Client: Which surface of the target does this nanobody cover?

Consultant: A patch of loops, strands and helices on peptide deformylase from Bacteria candidate phyla, mixing charged and greasy side chains. The structures and binding effects I describe may be plausible, but they are computed, not measured.

Client: The target is: MNQTWTILTDPNPELRKRSRDVDVAIIHTPEFQKFADDFAAFMVSSDGVGLAAPQIGRMERIIAVQEREKVVIYLNPEIVKSSSTMQTGEEGCLSVPGKFGMVERHKRIRVRAVDRHGREVEFDASGFPAVVFQHEIDHLNGVLFTDKVKEYTRGESNVKV

The starting nanobody is: QVQLQESGGGLVQAGGSLRLSCAASERNFGNYAVGWFRQAPGREREFLAQIRLFSGSIYYAESVKDRTTISRDNAKNTVYLEMNNLNADDTGIYFCAARPLGGASGVPEWNYWGQGTQVTVSS

The two are predicted to dock like this:
């Protein structure tokens, strides 16, 4: 039976806090490895392509990202470089149910993080993967996509025009 | 925003097959999930299958999984539904729908809908 959590939703103030860095020593505990498995499974069962730990009330810099073949867990992720070229796409969020909007993101980013096994990783992401990383890392800084919406496609539209 | 157009409906004999297409206008269509639904006369709209276009992950409704295939052609921005061994209960209007995958929705809300294509199964 998979672990279940309650997704925190806006305007819950915990979503606005900066999550703390993870002490990498926890990676060596079976408790953390179990959490990592459960967190990845929870993201999938919640129909997500990304999830940040503060969304379940764990105020640590941990994210899960759907990659083509698997869900990958990243610790202490940071964007170390961003393109000047931008892309605009429709976003939604488990923590802001019923709202979708167009958000401008960097088209290409470079991410530095630690994987769940303690290995330092650094890689480029572009297109949709870059959107997901930016969205989830924003959660770690208390930023919701609604702070960056240019135009709502659902949830903040006025009467039809 | 996403515009969807179904095609491939029509009259099909019992025991036959259908192949429906859902063409999308959105260039970043890979950032979406696409689902197929149907509505039989006098019934509520029924989910059949979905595909998450970035990962390729597929989910089928239990009632139809043994005879149904959902697939995609990236070059054509098109998603297909194939269903075999049709019977009269498969008669209805078939819709494709899309929802964005950015971040995640806690509720599977399908934001964009095609107009539907009629499938009629004759005995």
């Amino acid at each position: 039976m998979n672990q279940t959590w309650t997704i925190l939703t806006d305007p819950n103030p915990e979503l606005r806090k900066r999550s703390r860095d993870v002490d990498v020593a926890i990676i060596h505990t079976p408790e953390f490895q179990k959490f990592a498995d459960d967190f990845a499974a929870f993201m999938v069962s919640s129909d997500g392509v990304g999830l940040a730990a503060p969304q379940i009330g764990r105020m640590e810099r941990i994210i899960a990202v759907q990659e083509r073949e698997k869900v990958v867990i990243y610790l202490n992720p940071e964007i170390v470089k961003s393109s000047s070229t931008m892309q605009t796409g429709e976003e939604g969020c488990l923590s802001v149910p019923g709202k979708f909007g167009m958000v401008e993101r960097h088209k290409r980013i470079r991410v530095r993080a630690v994987d769940r096994h303690g290995r330092e990783v650094e890689f480029d992401a572009s297109g949709f993967p870059a959107v997901v990383f930016q969205h989830e890392i924003d959660h770690l800084n208390g930023v919701l996509f609604t702070d960056k919406v240019k135009e709502y496609t659902r949830g903040e539209s006025n009467v039809k025009v | 925003q996403v515009q969807l157009q179904e095609s491939g409906g029509g009259l099909v004999q019992a025991g036959g097959s259908l192949r429906l297409s859902c063409a999308a206008s959105e260039r970043n269509f890979g950032n979406y999930a696409v689902g197929w639904f149907r509505q039989a006369p006098g019934r509520e709209r029924e989910f059949l299958a979905q595909i998450r276009l970035f990962s390729g992950s597929i989910y089928y409704a239990e009632s139809v999984k043994d005879r149904t295939t959902i697939s995609r052609d990236n070059a054509k921005n098109t998603v297909y539904l194939e269903m075999n061994n049709l019977n009269a209960d498969d008669t209805g209007i078939y819709f494709c729908a899309a929802r964005p995958l950015g971040g995640a929705s806690g509720v599977p809300e399908w934001n964009y809908w095609g107009q539907g294509t009629q499938v009629t199964v004759s005995s």

Both are numbered sequentially, without an antibody scheme. What about changing the nanobody's asparagine 31 to valine and alanine 104 to methionine?

Consultant: Asn31 rests against target Phe128, while Ala104 touches target Leu94 and shares a backbone hydrogen bond with it. The modelled interaction gets much weaker. No reliable pose emerges, so neither substitution can be singled out.

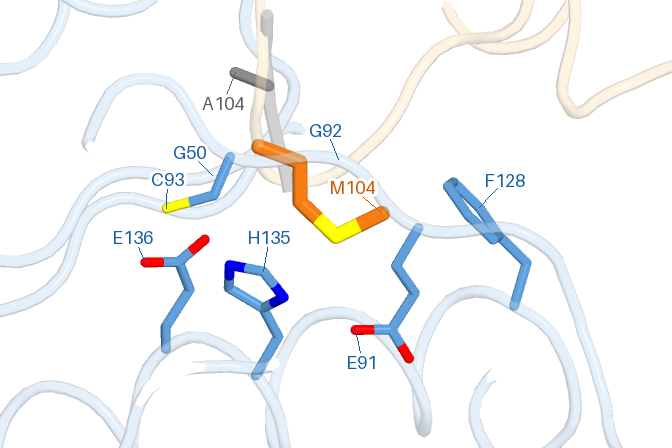
Alanine 104 to methionine near target Gly92, Cys93 and His135, with the old side chain gray, the new orange and target residues blue. Only one of the repeated predictions is pictured each time, with dashes for its possible hydrogen bonds; only those that persist from model to model count as bonds in the text.

Client: Arginine 52 to serine, with tyrosine 112 to phenylalanine?

Consultant: Arg52 forms a salt bridge with target Asp47, and Tyr112 hydrogen-bonds to target Glu90. Together they give a far weaker modelled interaction and an uncertain pose. Losing partners for both acids is a plausible cause.

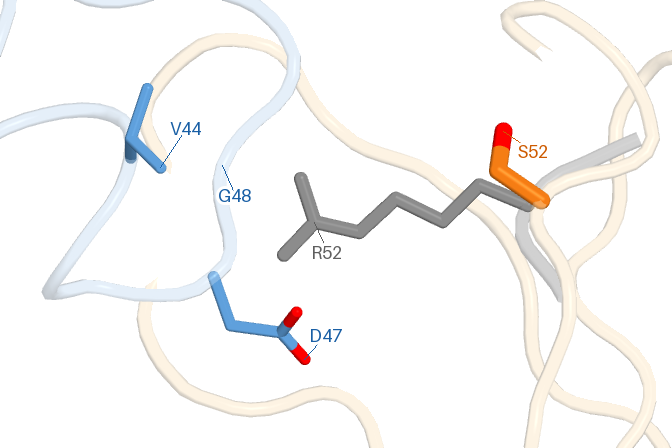
Arginine 52 to serine, overlaid on the earlier pose, near target Val44, Asp47 and Gly48.

Client: Arginine 52 to phenylalanine, with asparagine 111 to serine?

Consultant: These hold target Asp47 by a salt bridge and target Arg154 by a hydrogen bond, respectively. Again the modelled interaction weakens sharply, without a trustworthy pose. Phenylalanine cannot pair with an acid, which may contribute.

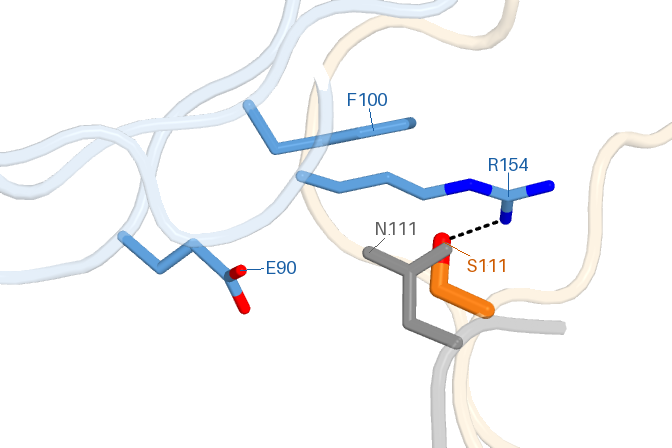
Asparagine 111 to serine near target Glu90, Phe100 and Arg154.

Client: Arginine 99 to glycine and serine 105 to asparagine?

Consultant: Arg99 makes another salt bridge to target Asp47; Ser105 grazes target Cys93, Leu94 and nearby residues. The modelled interaction becomes much weaker and the placement unclear. Glycine removes a charge and may loosen CDR3, the third binding loop.

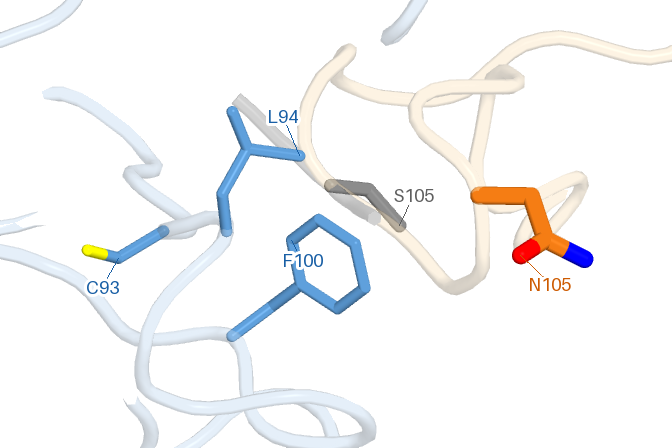
Serine 105 to asparagine, overlaid on the earlier pose, near target Cys93, Leu94 and Phe100.

Client: Proline 100 to valine alone?

Consultant: Pro100 lies against the target's Glu90 and Phe100. The modelled interaction gets stronger, making this the working design. Valine keeps both contacts as the pose shifts. The nanobody's Gly102 trades its backbone hydrogen bond with target Gly92 for bonds with Asp47 and Leu94, and its Asn31 bonds to Glu90's backbone. Removing proline's ring probably lets the loop settle differently.

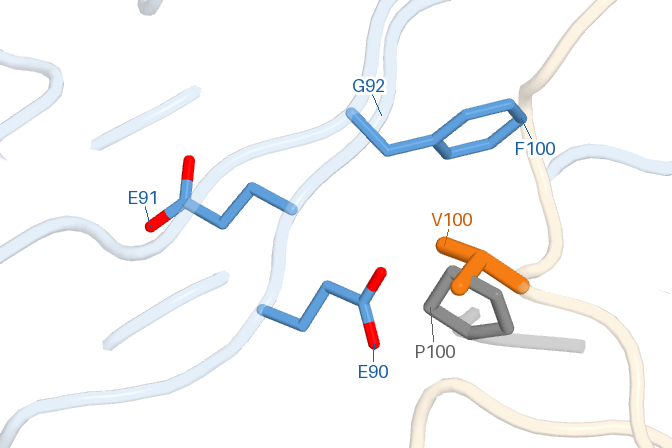
Proline 100 to valine near target Glu90, Gly92 and Phe100.

Client: Glycine 30 to aspartate, tyrosine 32 to lysine, arginine 52 to leucine and asparagine 111 to serine?

Consultant: Gly30 brushes target Phe128, Tyr32 bonds to Glu90, Arg52 holds Asp47 and Val44's backbone, and Asn111 now only skims Phe100 and Arg154. The result is a weaker modelled interaction. Asp30 meets Phe128, Lys32 pairs with Glu90 and Ser111 bonds to Arg154, but Leu52 loses steady contact. That loss may outweigh the gains.

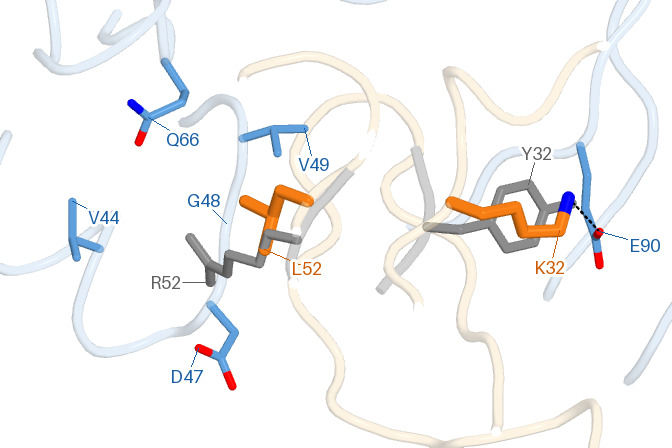
Arginine 52 to leucine and tyrosine 32 to lysine near target Val44, Asp47 and Glu90.

Client: Arginine 52 to histidine, valine 100 to tryptophan, glycine 103 to histidine and tyrosine 112 to proline?

Consultant: Arg52 grips target Asp47, Val100 and Tyr112 touch Glu90, and Gly103 lightly meets Cys93, Leu94 and Phe100. The modelled interaction is far weaker, with no dependable pose. Crowding and lost polar bonds are both possible causes.

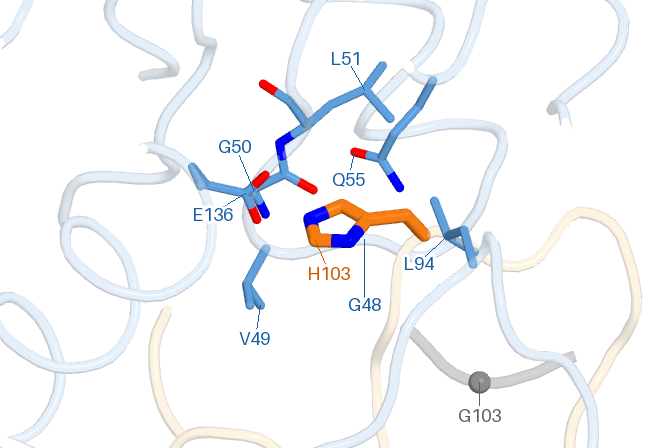
Glycine 103 to histidine, overlaid on the earlier pose, near target Gly48, Leu94 and Glu136.

Client: Asparagine 28 to tyrosine and tyrosine 112 to glutamate?

Consultant: Asn28 hardly reaches target Gln87, whereas Tyr112 leans on and bonds to Glu90. This pair weakens the modelled interaction. Neither new residue keeps steady contact, and Glu90 probably repels the incoming glutamate.

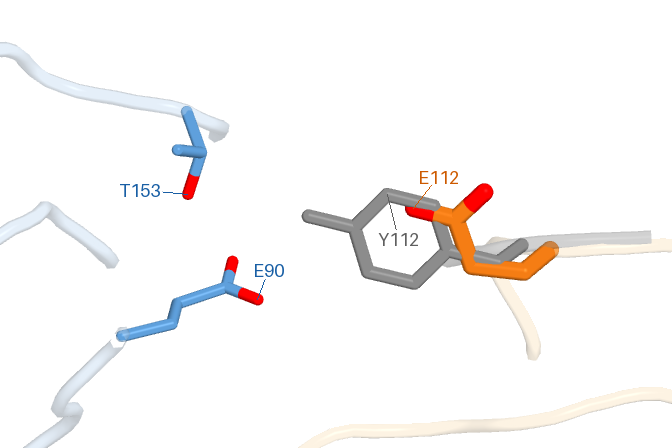
Tyrosine 112 to glutamate near target Glu90 and Thr153.

Client: Valine 100 to arginine?

Consultant: Val100 nestles against the target's Glu90 and Phe100. With arginine, the modelled interaction gets much weaker and no convincing pose remains. Despite the nearby acid, this spot seems to suit a compact, nonpolar side chain.

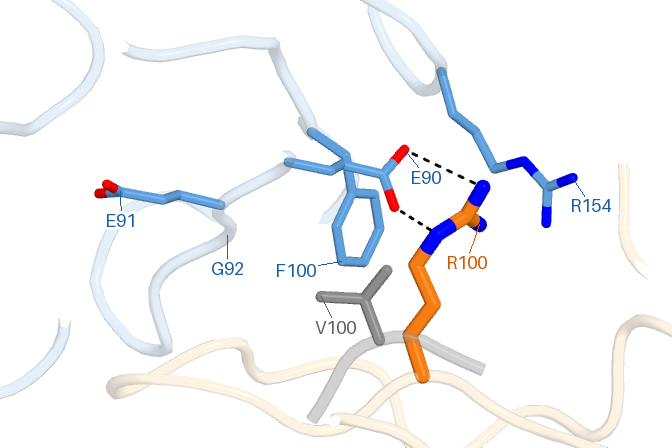
Valine 100 to arginine near target Glu90, Phe100 and Arg154.

Client: Glycine 30 to aspartate, this time with glutamate 109 to tyrosine?

Consultant: Gly30 only grazes target Phe128; Glu109 has a salt bridge to target Arg154. The modelled interaction strengthens, and both substitutions enter the working design. In a shifted pose, Asp30 pairs with target Arg68 and touches Phe128, while Tyr109 lies against Arg154 and hydrogen-bonds to it. Either could be responsible.

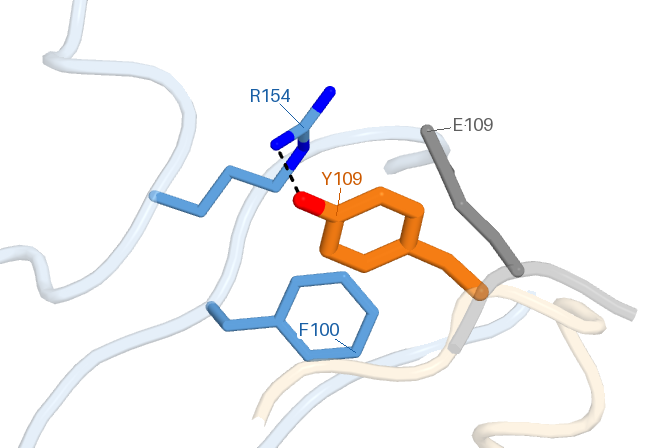
Glutamate 109 to tyrosine near target Phe100 and Arg154.

Client: Proline 108 to glutamate?

Consultant: Pro108 has no lasting target contact. The modelled interaction is essentially unchanged, so the working design stays. Glu108 makes a backbone hydrogen bond with target Arg154, and the nanobody's Asn111 also bonds to that arginine, apparently without net benefit.

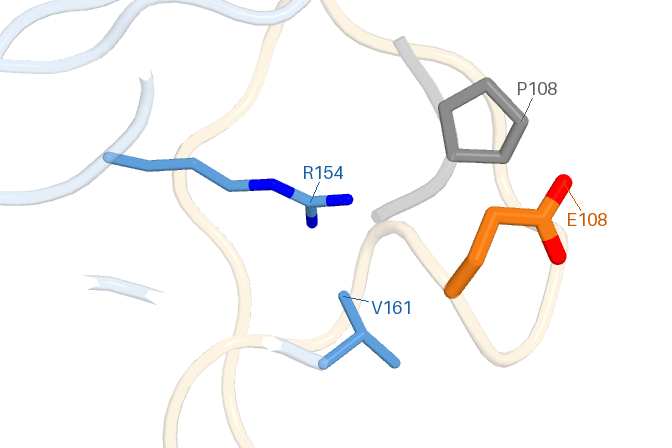
Proline 108 to glutamate near target Arg154 and Val161, with the old binder overlaid on the new pose.

Client: Asparagine 31 to glycine and phenylalanine 54 to tyrosine?

Consultant: Asn31 touches target Phe128 and bonds to Glu90's backbone. Phe54 sits among target Gln66, Glu67, Arg68, Phe128 and Pro129. A stronger modelled interaction results, and the working design takes both. Tyr54 keeps the same neighbors and Gly31 makes less contact, so the contacts leave the gain unexplained, though the pose moves.

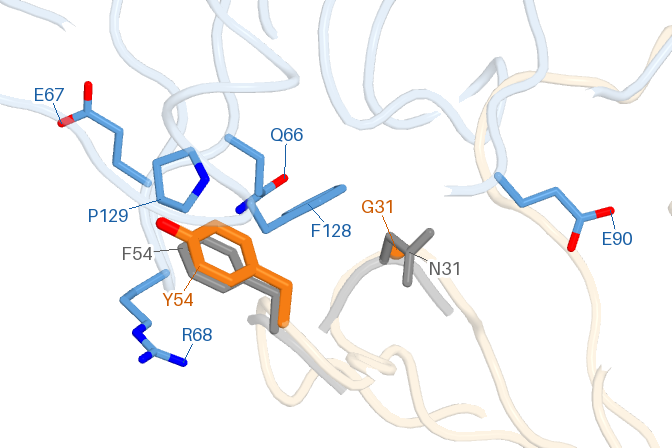
Phenylalanine 54 to tyrosine and asparagine 31 to glycine near target Arg68, Glu90 and Phe128.

Client: Tyrosine 32 to glutamate?

Consultant: Tyr32 rests on target Glu90 and hydrogen-bonds to it. This substitution alone makes the modelled interaction far weaker, leaving the pose unresolved. It removes a ring and probably sets two negative charges against each other.

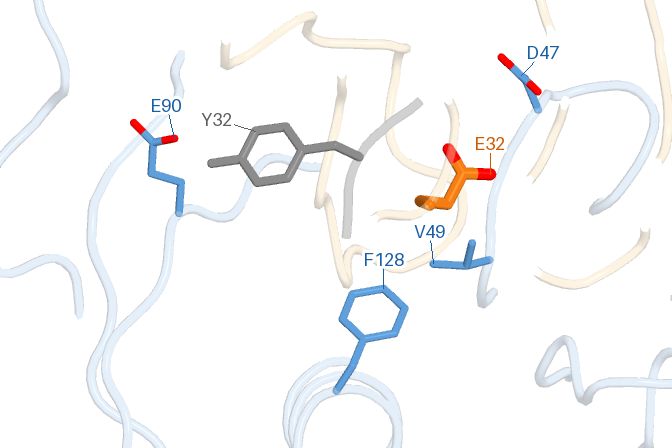
Tyrosine 32 to glutamate near target Asp47, Glu90 and Phe128.

Client: Glycine 31 back to asparagine, with tryptophan 110 to tyrosine?

Consultant: Gly31 skims target Phe128, and Trp110 has no stable target contact. Here the modelled interaction gets much weaker. Asn31 recovers its former contacts and Tyr110 brushes target Ser157, but the pose shifts and the nanobody's Tyr54, Gly102 and Tyr109 each lose a hydrogen bond. Trp110 may support the loop's shape, though this trial cannot isolate that.

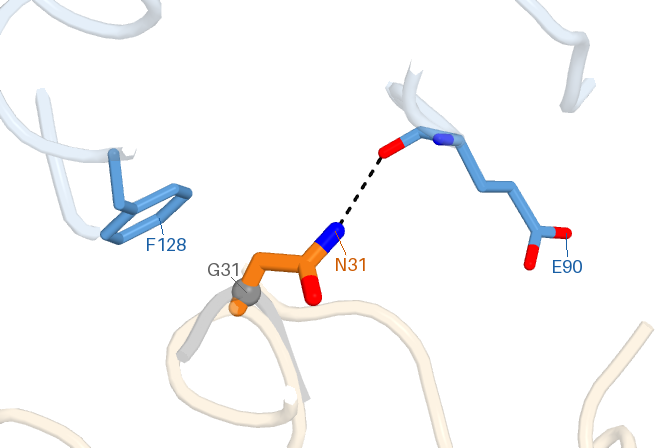
Glycine 31 to asparagine near target Glu90 and Phe128.

Client: Arginine 52 to asparagine, serine 55 to alanine, serine 57 to arginine and proline 108 to glutamate?

Consultant: Arg52 pairs with target Asp47, Ser55 touches target Gln66, and Ser57 and Pro108 make no steady contact. The modelled interaction grows stronger, and all four join the working design. Arg57 takes over the salt bridge, touches target Val44 and bonds to Gln66 and Gly48's backbone. The nanobody's Asn52 and Gln50 hydrogen-bond to Asp47, Ala55 still touches Gln66, and Glu108 reaches Arg154. Tyr54 swaps target Arg68 for Val49. The richer network around Asp47 is a likely explanation; the earlier replacements of Arg52 supplied no compensating arginine.

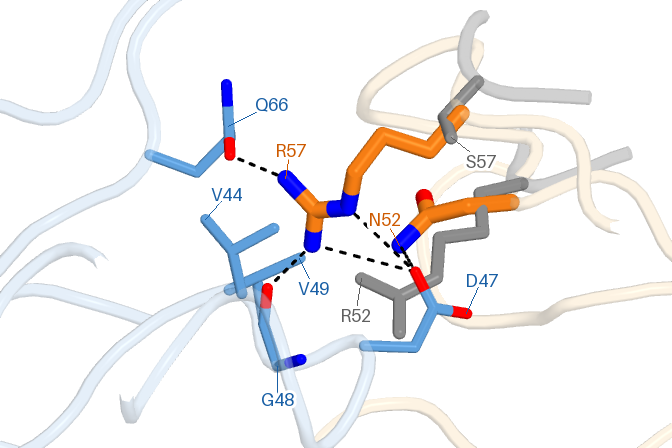
Serine 57 to arginine and arginine 52 to asparagine near target Val44, Asp47 and Gln66.

Client: Alanine 55 to tyrosine and alanine 104 to methionine?

Consultant: Ala55 sits against target Gln66, and Ala104 now just grazes Leu94. The modelled interaction gets weaker. Tyr55 reaches target Val49, Gln66 and Glu67, and Met104 meets Pro97, but Asn52 lets go of Asp47 and Tyr54 of Val49. The added bulk may displace more useful contacts.

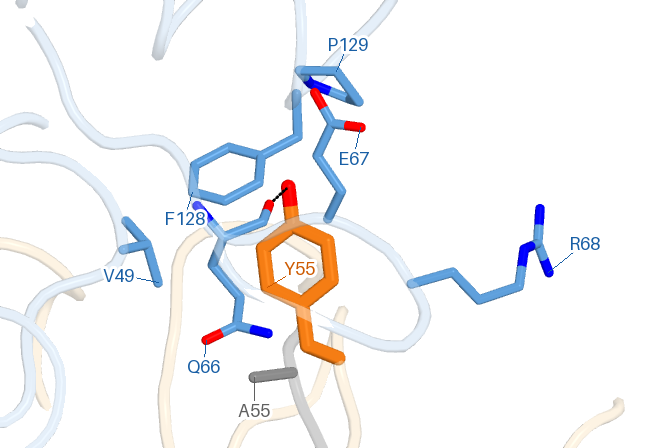
Alanine 55 to tyrosine near target Val49, Gln66 and Glu67.

Client: Which design comes out best overall?

Consultant: The working design that gained Arg57. Its modelled interaction is far stronger than the starting one, and its interface is predicted with confidence: QVQLQESGGGLVQAGGSLRLSCAASERNFDGYAVGWFRQAPGREREFLAQINLYAGRIYYAESVKDRTTISRDNAKNTVYLEMNNLNADDTGIYFCAARVLGGASGVEYWNYWGQGTQVTVSS

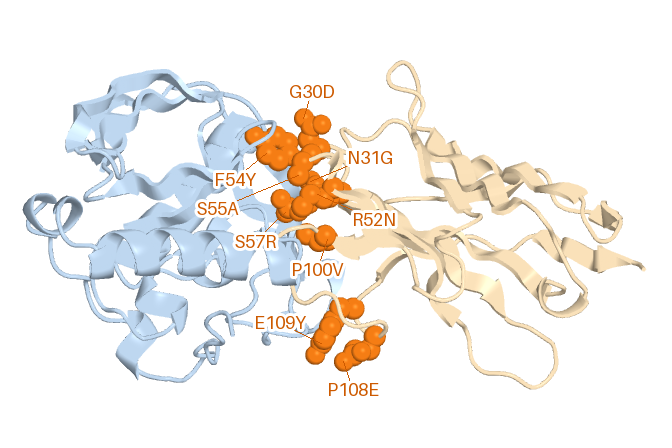
The final complex, with the target pale blue, the binder pale orange and side chains that differ from the start as orange spheres.

Client: So what does this target want from a binder?

Consultant: The predictions favor surrounding target Asp47 with positive and hydrogen-bonding side chains, here Arg57, Arg99, Asn52 and Gln50. Target Glu90 suits tyrosines at nanobody positions 32 and 112. Compact Val100 and aromatic Tyr109 meet the target's Phe100, Tyr54 covers its Val49, Phe128 and Pro129, and Gly102 bonds to the backbone of its Cys93 and Leu94.

They disfavor acids facing Glu90, arginine at nanobody position 100, and removing an arginine from Asp47 without a replacement. Less certainly, since these changed only in combination, they favor keeping positions 31, 55, 103 and 104 small and retaining Trp110.